Scientist: The binder covers a helix and the neighbouring strand edge on the transcriptional regulator LrpC.
The target sequence is: MNAATFESKPIWDATDWLLLEALQQDARLGYAELGRKVKLSPPAVAERVKRLEEAGVIAGYRAVLNPRKLGYEIDAMIRLRCDGGICARVGVLVADIPEVLDCRRLAGEDSALLRVVAMSIAHLETVLDRLLKIHPSISTTTLVVLQTPHENRPLTRGMWNTARALLDE
The starting minibinder is: MSENLRVRIVNPSDDPSAEYLKAFRIAIDVLRRMIRRGKDARRHSFEVLDSDGKVVRIEAEDVD

Co-folded model of the target and the binder:
């Protein structure tokens, strides 16, 4: 049995990083094209990508949509505050509100940070009303997003190496 | 509870920039709409950043 082929090396080598960087730029790249970039056969690329997926380093693949191109002219961050008894459930309770694209539970005075999109003033009011109906202790502070210069920028080997060097200090 | 709410602007700005005015108008219009419709507007607030980085807070308060 060839089980010994799994080496106890550093978790992610240079080839893994070349694949991750390429896939973060264009996830539709085929294994043949990726293989040319990293000098591996398509089956060898597939094996490495599978390991990255199984380890959870690649968390998923999806099309990224631009909400403004779909008519969502309002983009907002909402700081949501509530009393302690409900705070642990905020993520579950907002899951039924499809306009909430992101929910992050926070330590501190704000219980969660939500990203919300809306097509109009009336639409945003409807979302805010639904948030209040979850529980009487909920209050919100809304910040209208003026622009998003970038988001979800790639993680790179250079950045990773720099950060890891600091762990040794 | 009555319709005795008004919009309050904390730390107001004279910024004429289109970006600030757009965000400010959204905040005002949402809160005014809530007040007209009898919603509990006190539980919402907005924060809008002007072009100099000044934070303007928009909220609802009771009319005296």
């Amino acid at each position: 049995m060839n089980a010994a082929t799994f080496e106890s090396k550093p978790i992610w080598d240079a080839t893994d990083w070349l694949l991750l960087e390429a896939l973060q730029q264009d996830a539709r790249l085929g294994y043949a094209e990726l293989g040319r970039k990293v000098k591996l056969s398509p089956p060898a690329v597939a094996e490495r990508v599978k390991r990255l997926e199984e380890a959870g380093v690649i968390a998923g693949y999806r099309a990224v949509l631009n909400p403004r191109k779909l008519g969502y002219e309002i983009d907002a961050m909402i700081r949501l505050r509530c009393d302690g008894g409900i705070c642990a459930r905020v993520g579950v309770l907002v899951a039924d509100i499809p306009e909430v694209l992101d929910c992050r539970r926070l330590a501190g005075e704000d219980s969660a940070l939500l990203r919300v999109v809306a097509m109009s003033i009336a639409h945003l009011e409807t979302v805010l009303d639904r948030l209040l109906k979850i529980h009487p202790s909920i209050s919100t502070t809304t910040l209208v997003v003026l622009q998003t210069p970038h988001e979800n920028r790639p993680l790179t080997r250079g950045m990773w190496n720099t950060a890891r060097a600091l762990l040794d200090e | 509870m009555s319709e005795n709410l008004r919009v309050r602007i904390v730390n107001p700005s004279d910024d004429p920039s289109a970006e600030y005015l757009k965000a400010f108008r959204i905040a005002i219009d949402v809160l005014r709409r809530m007040i007209r419709r009898g919603k509990d507007a006190r539980r919402h607030s907005f924060e809008v950043l002007d072009s100099d980085g000044k934070v303007v807070r928009i909220e609802a308060e009771d009319v005296d």
How do they meet?

Colleague: The binder's first helix lies across target Ile121, Glu125 and Val144, while its second strand pairs with the target strand at Thr140 and Thr142. All structures and binding effects here are computed, not measured.

Scientist: Is the R43I+H44V variant predicted to bind more strongly or more weakly than the starting design?

Colleague: Far more weakly. Binder Arg43, in a loop, hydrogen-bonds to the target backbone at Leu132, His135, Pro136 and Ile138, and binder His44, on the strand, bonds to Thr140. Neither new side chain can do that, which may explain why no reliable complex emerges.

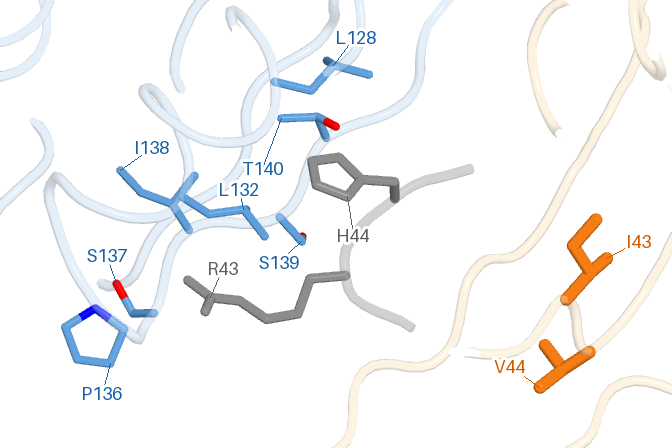
R43I+H44V is overlaid on the earlier pose near Leu132, Pro136 and Thr140, with old side chains gray, new ones orange and target residues blue. Here and below, any dashes link polar atoms that lie close in one sampled model; a bond that most other predictions lack is treated as absent in the text.

Scientist: What is your verdict on K39N+H44Y: help, hindrance or neither?

Colleague: A predicted hindrance. In the binder's loop, Asn39 gives up the lysine's salt bridge to target Asp129. Tyr44 still touches Leu132 but loses Leu128 and the Thr140 hydrogen bond. Either replacement could be responsible.

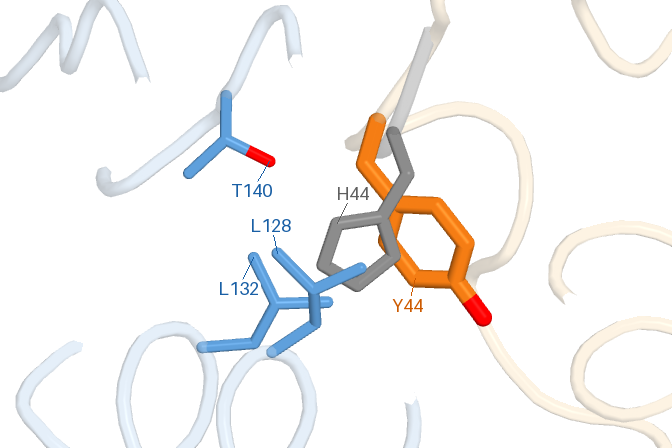
H44Y is shown with target Leu128, Leu132 and Thr140.

Scientist: In the model, does D29E+R43E tighten or loosen the complex?

Colleague: It loosens the modelled complex. Glu29, on the binder's helix, touches target Ile121 just as aspartate does. Glu43 keeps its main-chain bond to Thr140 but loses the arginine's side-chain bonds. That seems the likelier cause, since a carboxylate cannot donate hydrogen bonds to backbone carbonyls.

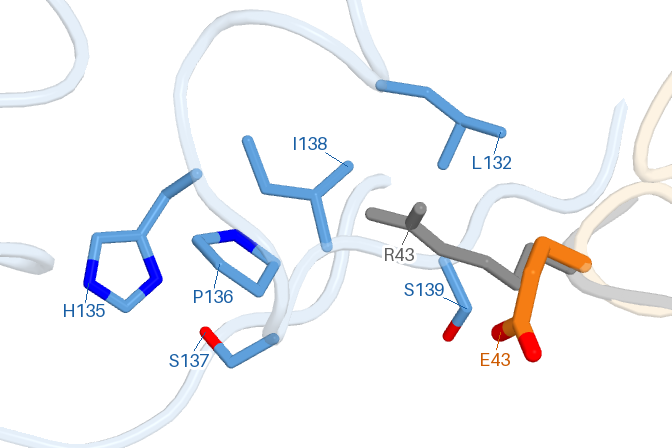
R43E is shown with target Leu132, His135, Pro136 and Ile138.

Scientist: Is I26M+K39Y likely to harm binding?

Colleague: Yes, it is predicted to. Met26, on the binder's helix, meets the same target residues as isoleucine: Ile74, Ile121 and Val144. Tyr39 rests against Glu125 and Asp129 without a salt bridge. That missing charge pair is again a suspect, though methionine's flexibility could also cost something.

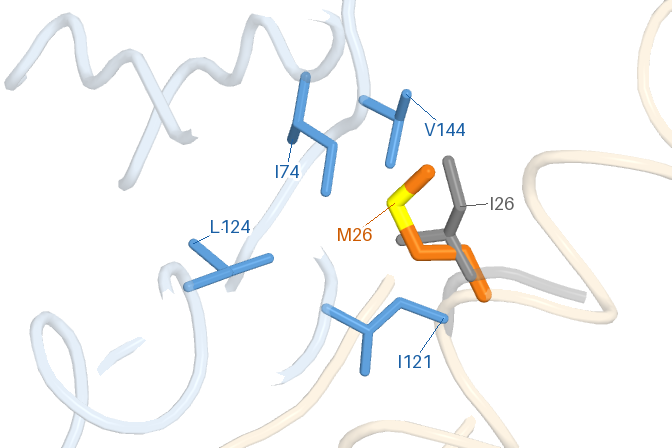
I26M is shown with target Ile74, Ile121 and Val144.

Scientist: Tell me whether V30T+H44S gains or loses affinity.

Colleague: It gains predicted affinity and becomes the running best. On the binder's helix, Thr30 trades target Ile121 for Glu125 and keeps Leu124. Ser44 lets go of Leu128 and Leu132 but retains the Thr140 hydrogen bond, while binder Phe46 shifts from Leu124 to Leu128. A small polar residue at 44 may let the strand settle better.

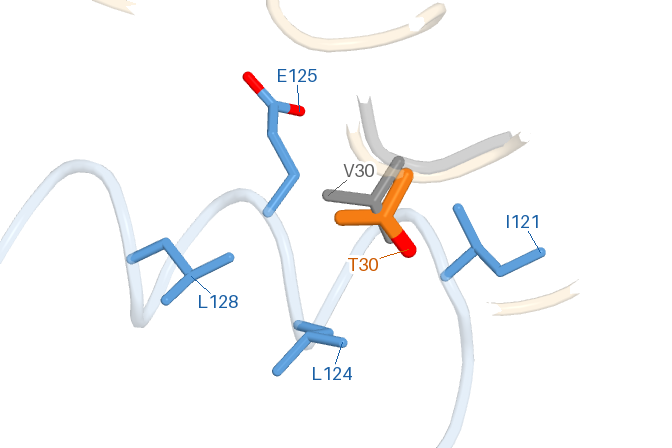
V30T is shown with target Ile121, Leu124 and Glu125.

Scientist: Is A23R+E47K a stronger or weaker binder than the running best?

Colleague: Much weaker, by prediction. Arg23, on the binder's helix, adds hydrogen bonds to the target backbone at Val145 and Leu146, but sits near Arg68. On the strand, Lys47 turns a salt bridge with target Arg79 into a meeting of like charges. Repulsion plausibly outweighs the new bonds.

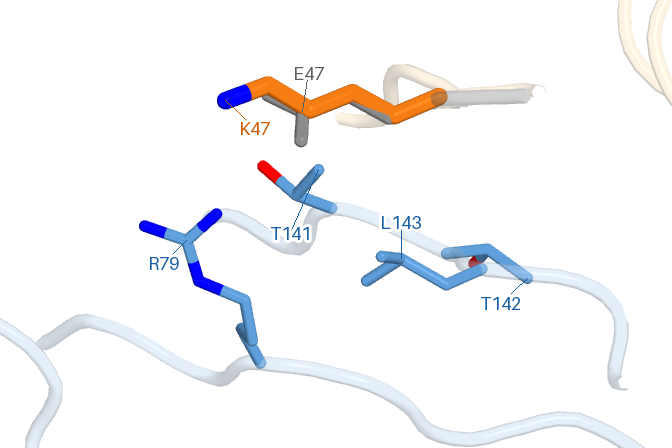
E47K is shown with target Arg79, Thr141 and Leu143.

Scientist: Does R33K+F46H help, hinder or do neither?

Colleague: It is a large predicted hindrance, and the complex cannot be placed reliably. In the running best, binder Arg33 reaches from the helix to pair with target Glu125, and Phe46 lies against Leu128 and Thr142. Lysine is shorter and histidine more polar, so both contacts may suffer.

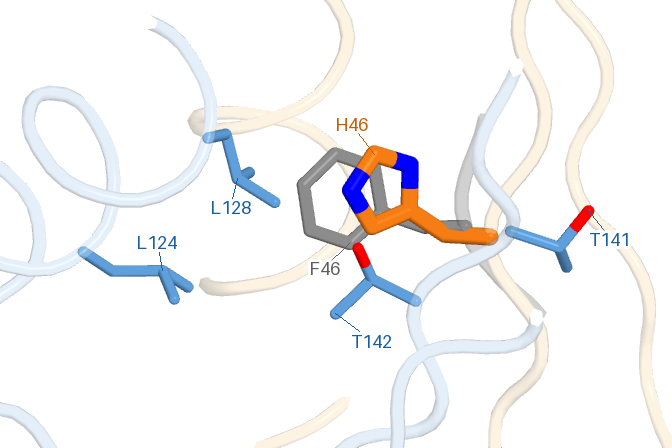
F46H is shown with target Leu124, Leu128 and Thr142.

Scientist: Does P16K+D29E make the modelled complex tighter or looser?

Colleague: Neither; it is essentially unchanged, and the running best stays. Binder loop position 16 makes no lasting target contact with either residue, and Glu29 keeps the contact with target Ile121.

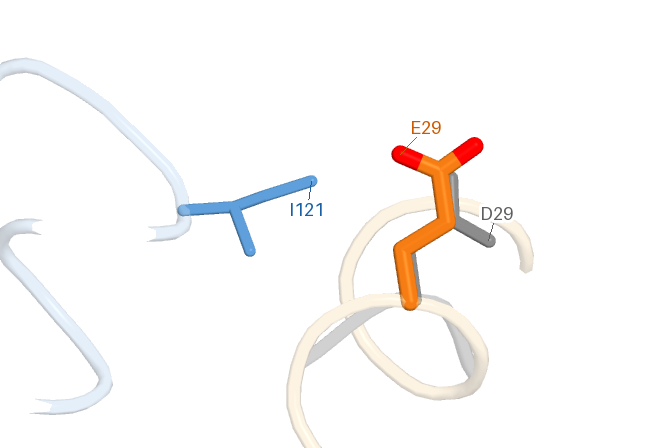
D29E is shown with target Ile121.

Scientist: Would you expect D29S+T30V to be harmful?

Colleague: No, it is predicted to be about neutral, and is not kept. Binder Ser29 still touches target Ile121, and Val30 adds Ile121 to Leu124 and Glu125. Restoring valine without an apparent cost hints that Ser44 drives the earlier gain, although Ser29 clouds the comparison.

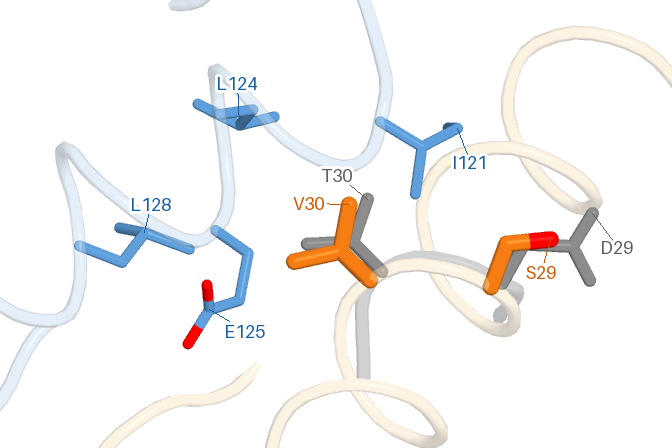
D29S+T30V is shown with target Ile121, Leu124 and Glu125.

Scientist: Does A23L+R43K gain or lose affinity?

Colleague: It loses predicted affinity. Binder Leu23 reaches target Leu146 as well as Val144. Lys43 keeps the positive charge, but its side chain bonds only to the Pro136 backbone, and binder Arg33 loses its salt bridge to Glu125. Charge alone probably cannot replace arginine's broad spread of hydrogen-bond donors.

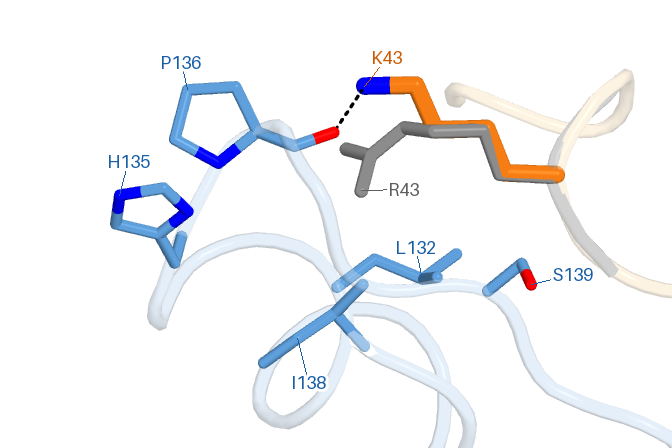
R43K is shown with target Leu132, His135, Pro136 and Ile138.

Scientist: Is K22Y+R32E stronger or weaker than the running best?

Colleague: Stronger in the prediction, so it becomes the running best. Both positions are on the binder's helix, and neither old residue holds a steady target contact. Glu32 makes none either, but Tyr22 lies against target Val144 and Leu146 and hydrogen-bonds to the Glu73 backbone. The tyrosine is the likelier contributor, though the pair also removes positive charge.

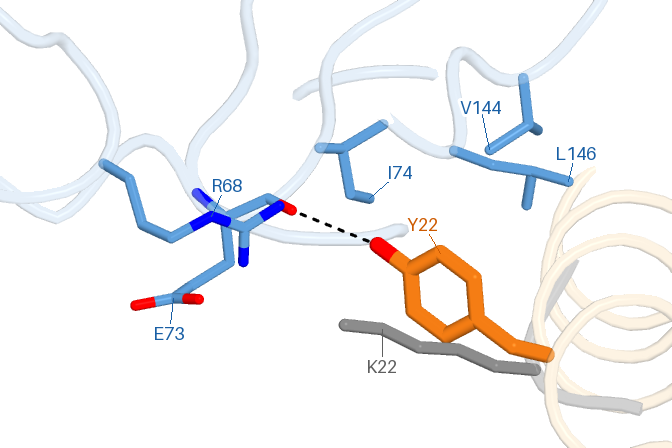
K22Y is shown with target Glu73, Val144 and Leu146.

Scientist: What is your verdict on F46L+E47I?

Colleague: A hindrance to predicted binding. Binder Phe46 by now spans target Leu124, Leu128 and Thr142, whereas leucine reaches only Thr142. Ile47 picks up Leu143 but forfeits the Arg79 salt bridge. Both losses could matter.

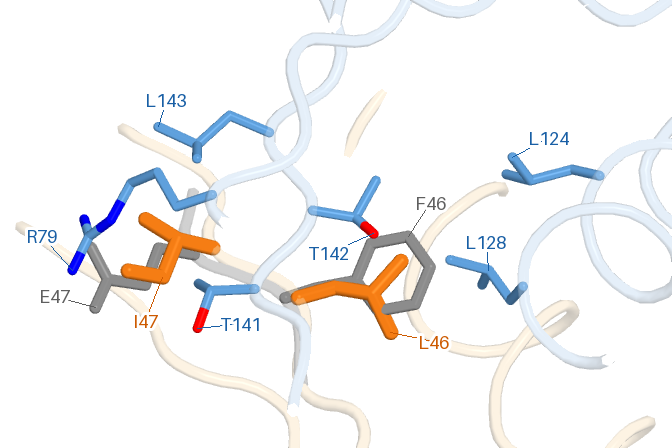
F46L+E47I is shown with target Arg79, Leu124, Leu128 and Thr142.

Scientist: Does D29E+R37H tighten or loosen the complex?

Colleague: It tightens the computed complex and is the new running best. Binder Glu29 stays on target Ile121. His37, on the same helix, replaces a salt bridge to Glu125 with a hydrogen bond, while Arg33 still pairs with that glutamate. D29E looks neutral alongside P16K, which points toward histidine, but the contacts do not clearly explain the gain.

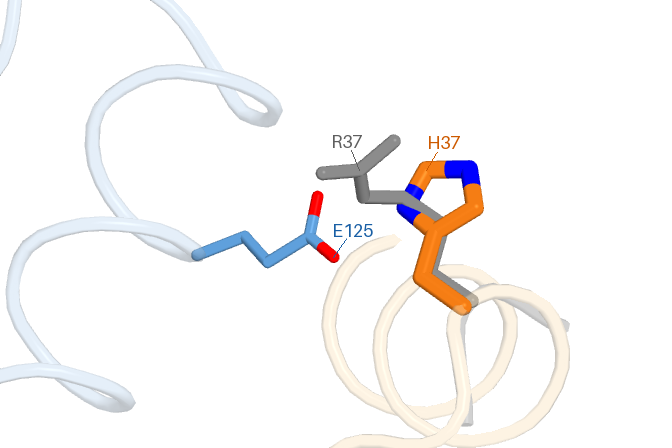
R37H is shown with target Glu125.

Scientist: Is S45K+E47N likely to be harmful?

Colleague: Yes, the prediction says so. The binder's main-chain strand pairing survives, but Lys45 loses the serine's hydrogen bond to target Thr141, and uncharged Asn47 cannot form the Arg79 salt bridge. Side chains along this strand appear to matter too.

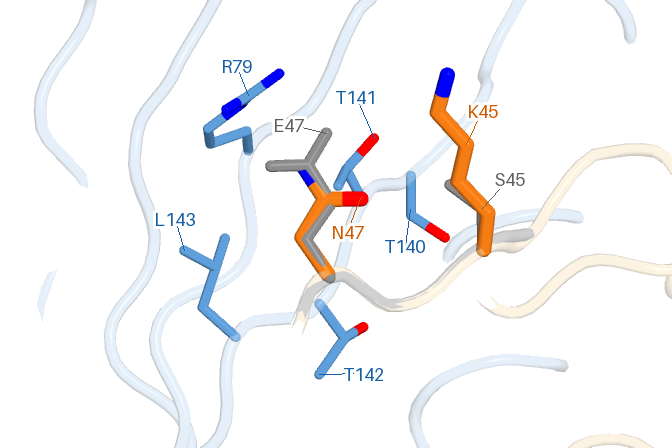
S45K+E47N is shown with target Arg79, Thr140, Thr141 and Thr142.

Scientist: Tell me whether F46W+E47W gains or loses affinity.

Colleague: It loses a great deal of predicted affinity. Binder Trp46 keeps the phenylalanine's contacts and adds target Val144, while Trp47 touches Arg79 and Leu143 with no salt bridge. The extra contact seems a poor trade for the charge pair, and the bulky rings may fit awkwardly.

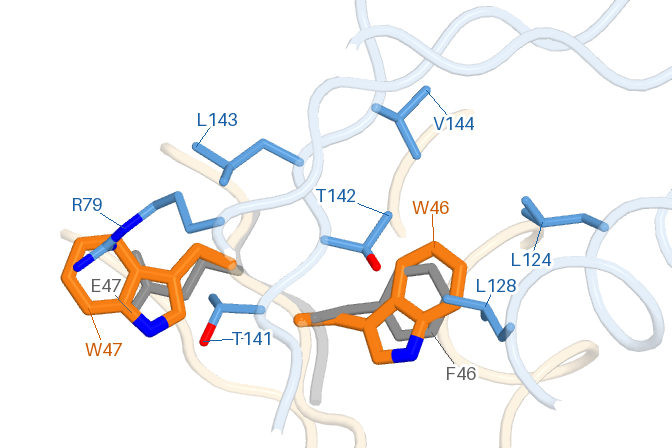
F46W+E47W is shown with target Arg79, Leu124, Leu128 and Val144.

Scientist: Is R43W+S44Y a stronger or weaker binder?

Colleague: It is predicted to be far weaker. Binder Trp43 touches target Leu132 but loses the arginine's side-chain hydrogen bonds. Tyr44 covers Leu128 and Leu132 but drops the Thr140 bond. Aromatic bulk apparently cannot stand in for these polar links.

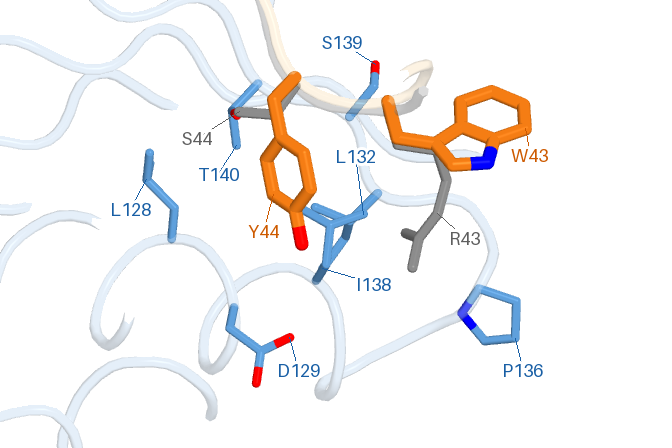
R43W+S44Y is shown with target Leu128, Leu132, Pro136 and Thr140.

Scientist: Is E19D+Y22F a help, a hindrance or neither?

Colleague: Neither, really, in the prediction, so it is not kept. On the binder's helix, Asp19 touches target Leu146 as glutamate does. Phe22 keeps Val144 but loses Leu146 and the Glu73 hydrogen bond, which suggests the tyrosine's hydroxyl is dispensable.

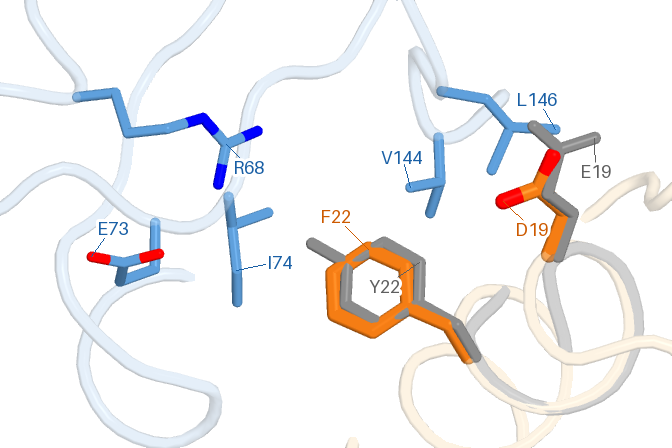
E19D+Y22F is shown with target Glu73, Val144 and Leu146.

Scientist: Which candidate is best overall?

Colleague: The one carrying K22Y+D29E+V30T+R32E+R37H+H44S. It is predicted to bind far better than the start, with a confidently modelled interface.
Its sequence is: MSENLRVRIVNPSDDPSAEYLYAFRIAIETLERMIRHGKDARRSSFEVLDSDGKVVRIEAEDVD

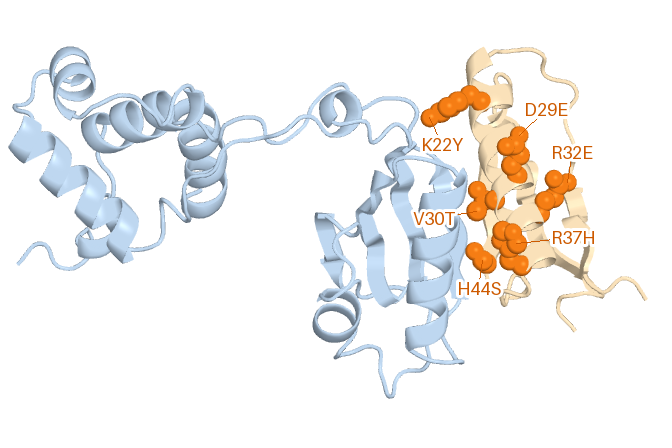
The final complex shows the target in pale blue, the binder in pale orange and the changed side chains as orange spheres.

Scientist: What does this target want from a binder?

Colleague: The replacements come in pairs, so individual roles are inferred. The predictions favor arginine at binder position 43 to bond with the target backbone from Leu132 to Ile138. After it they favor a strand with small hydrogen-bonding residues at 44 and 45, phenylalanine at 46 over Leu124 and Leu128, and glutamate at 47 facing Arg79.

Along the binder's helix, they favor an aromatic ring at 22 against Val144, alanine at 23, isoleucine at 26, and Arg33 with His37 at target Glu125, followed by loop Lys39 at Asp129. Positions 19, 29 and 30 seem to tolerate modest changes. The things to avoid are replacing Arg43, putting tyrosine at 44, breaking the salt bridges to Arg79 or Asp129, and bringing positive charge up to target Arg68 or Arg79.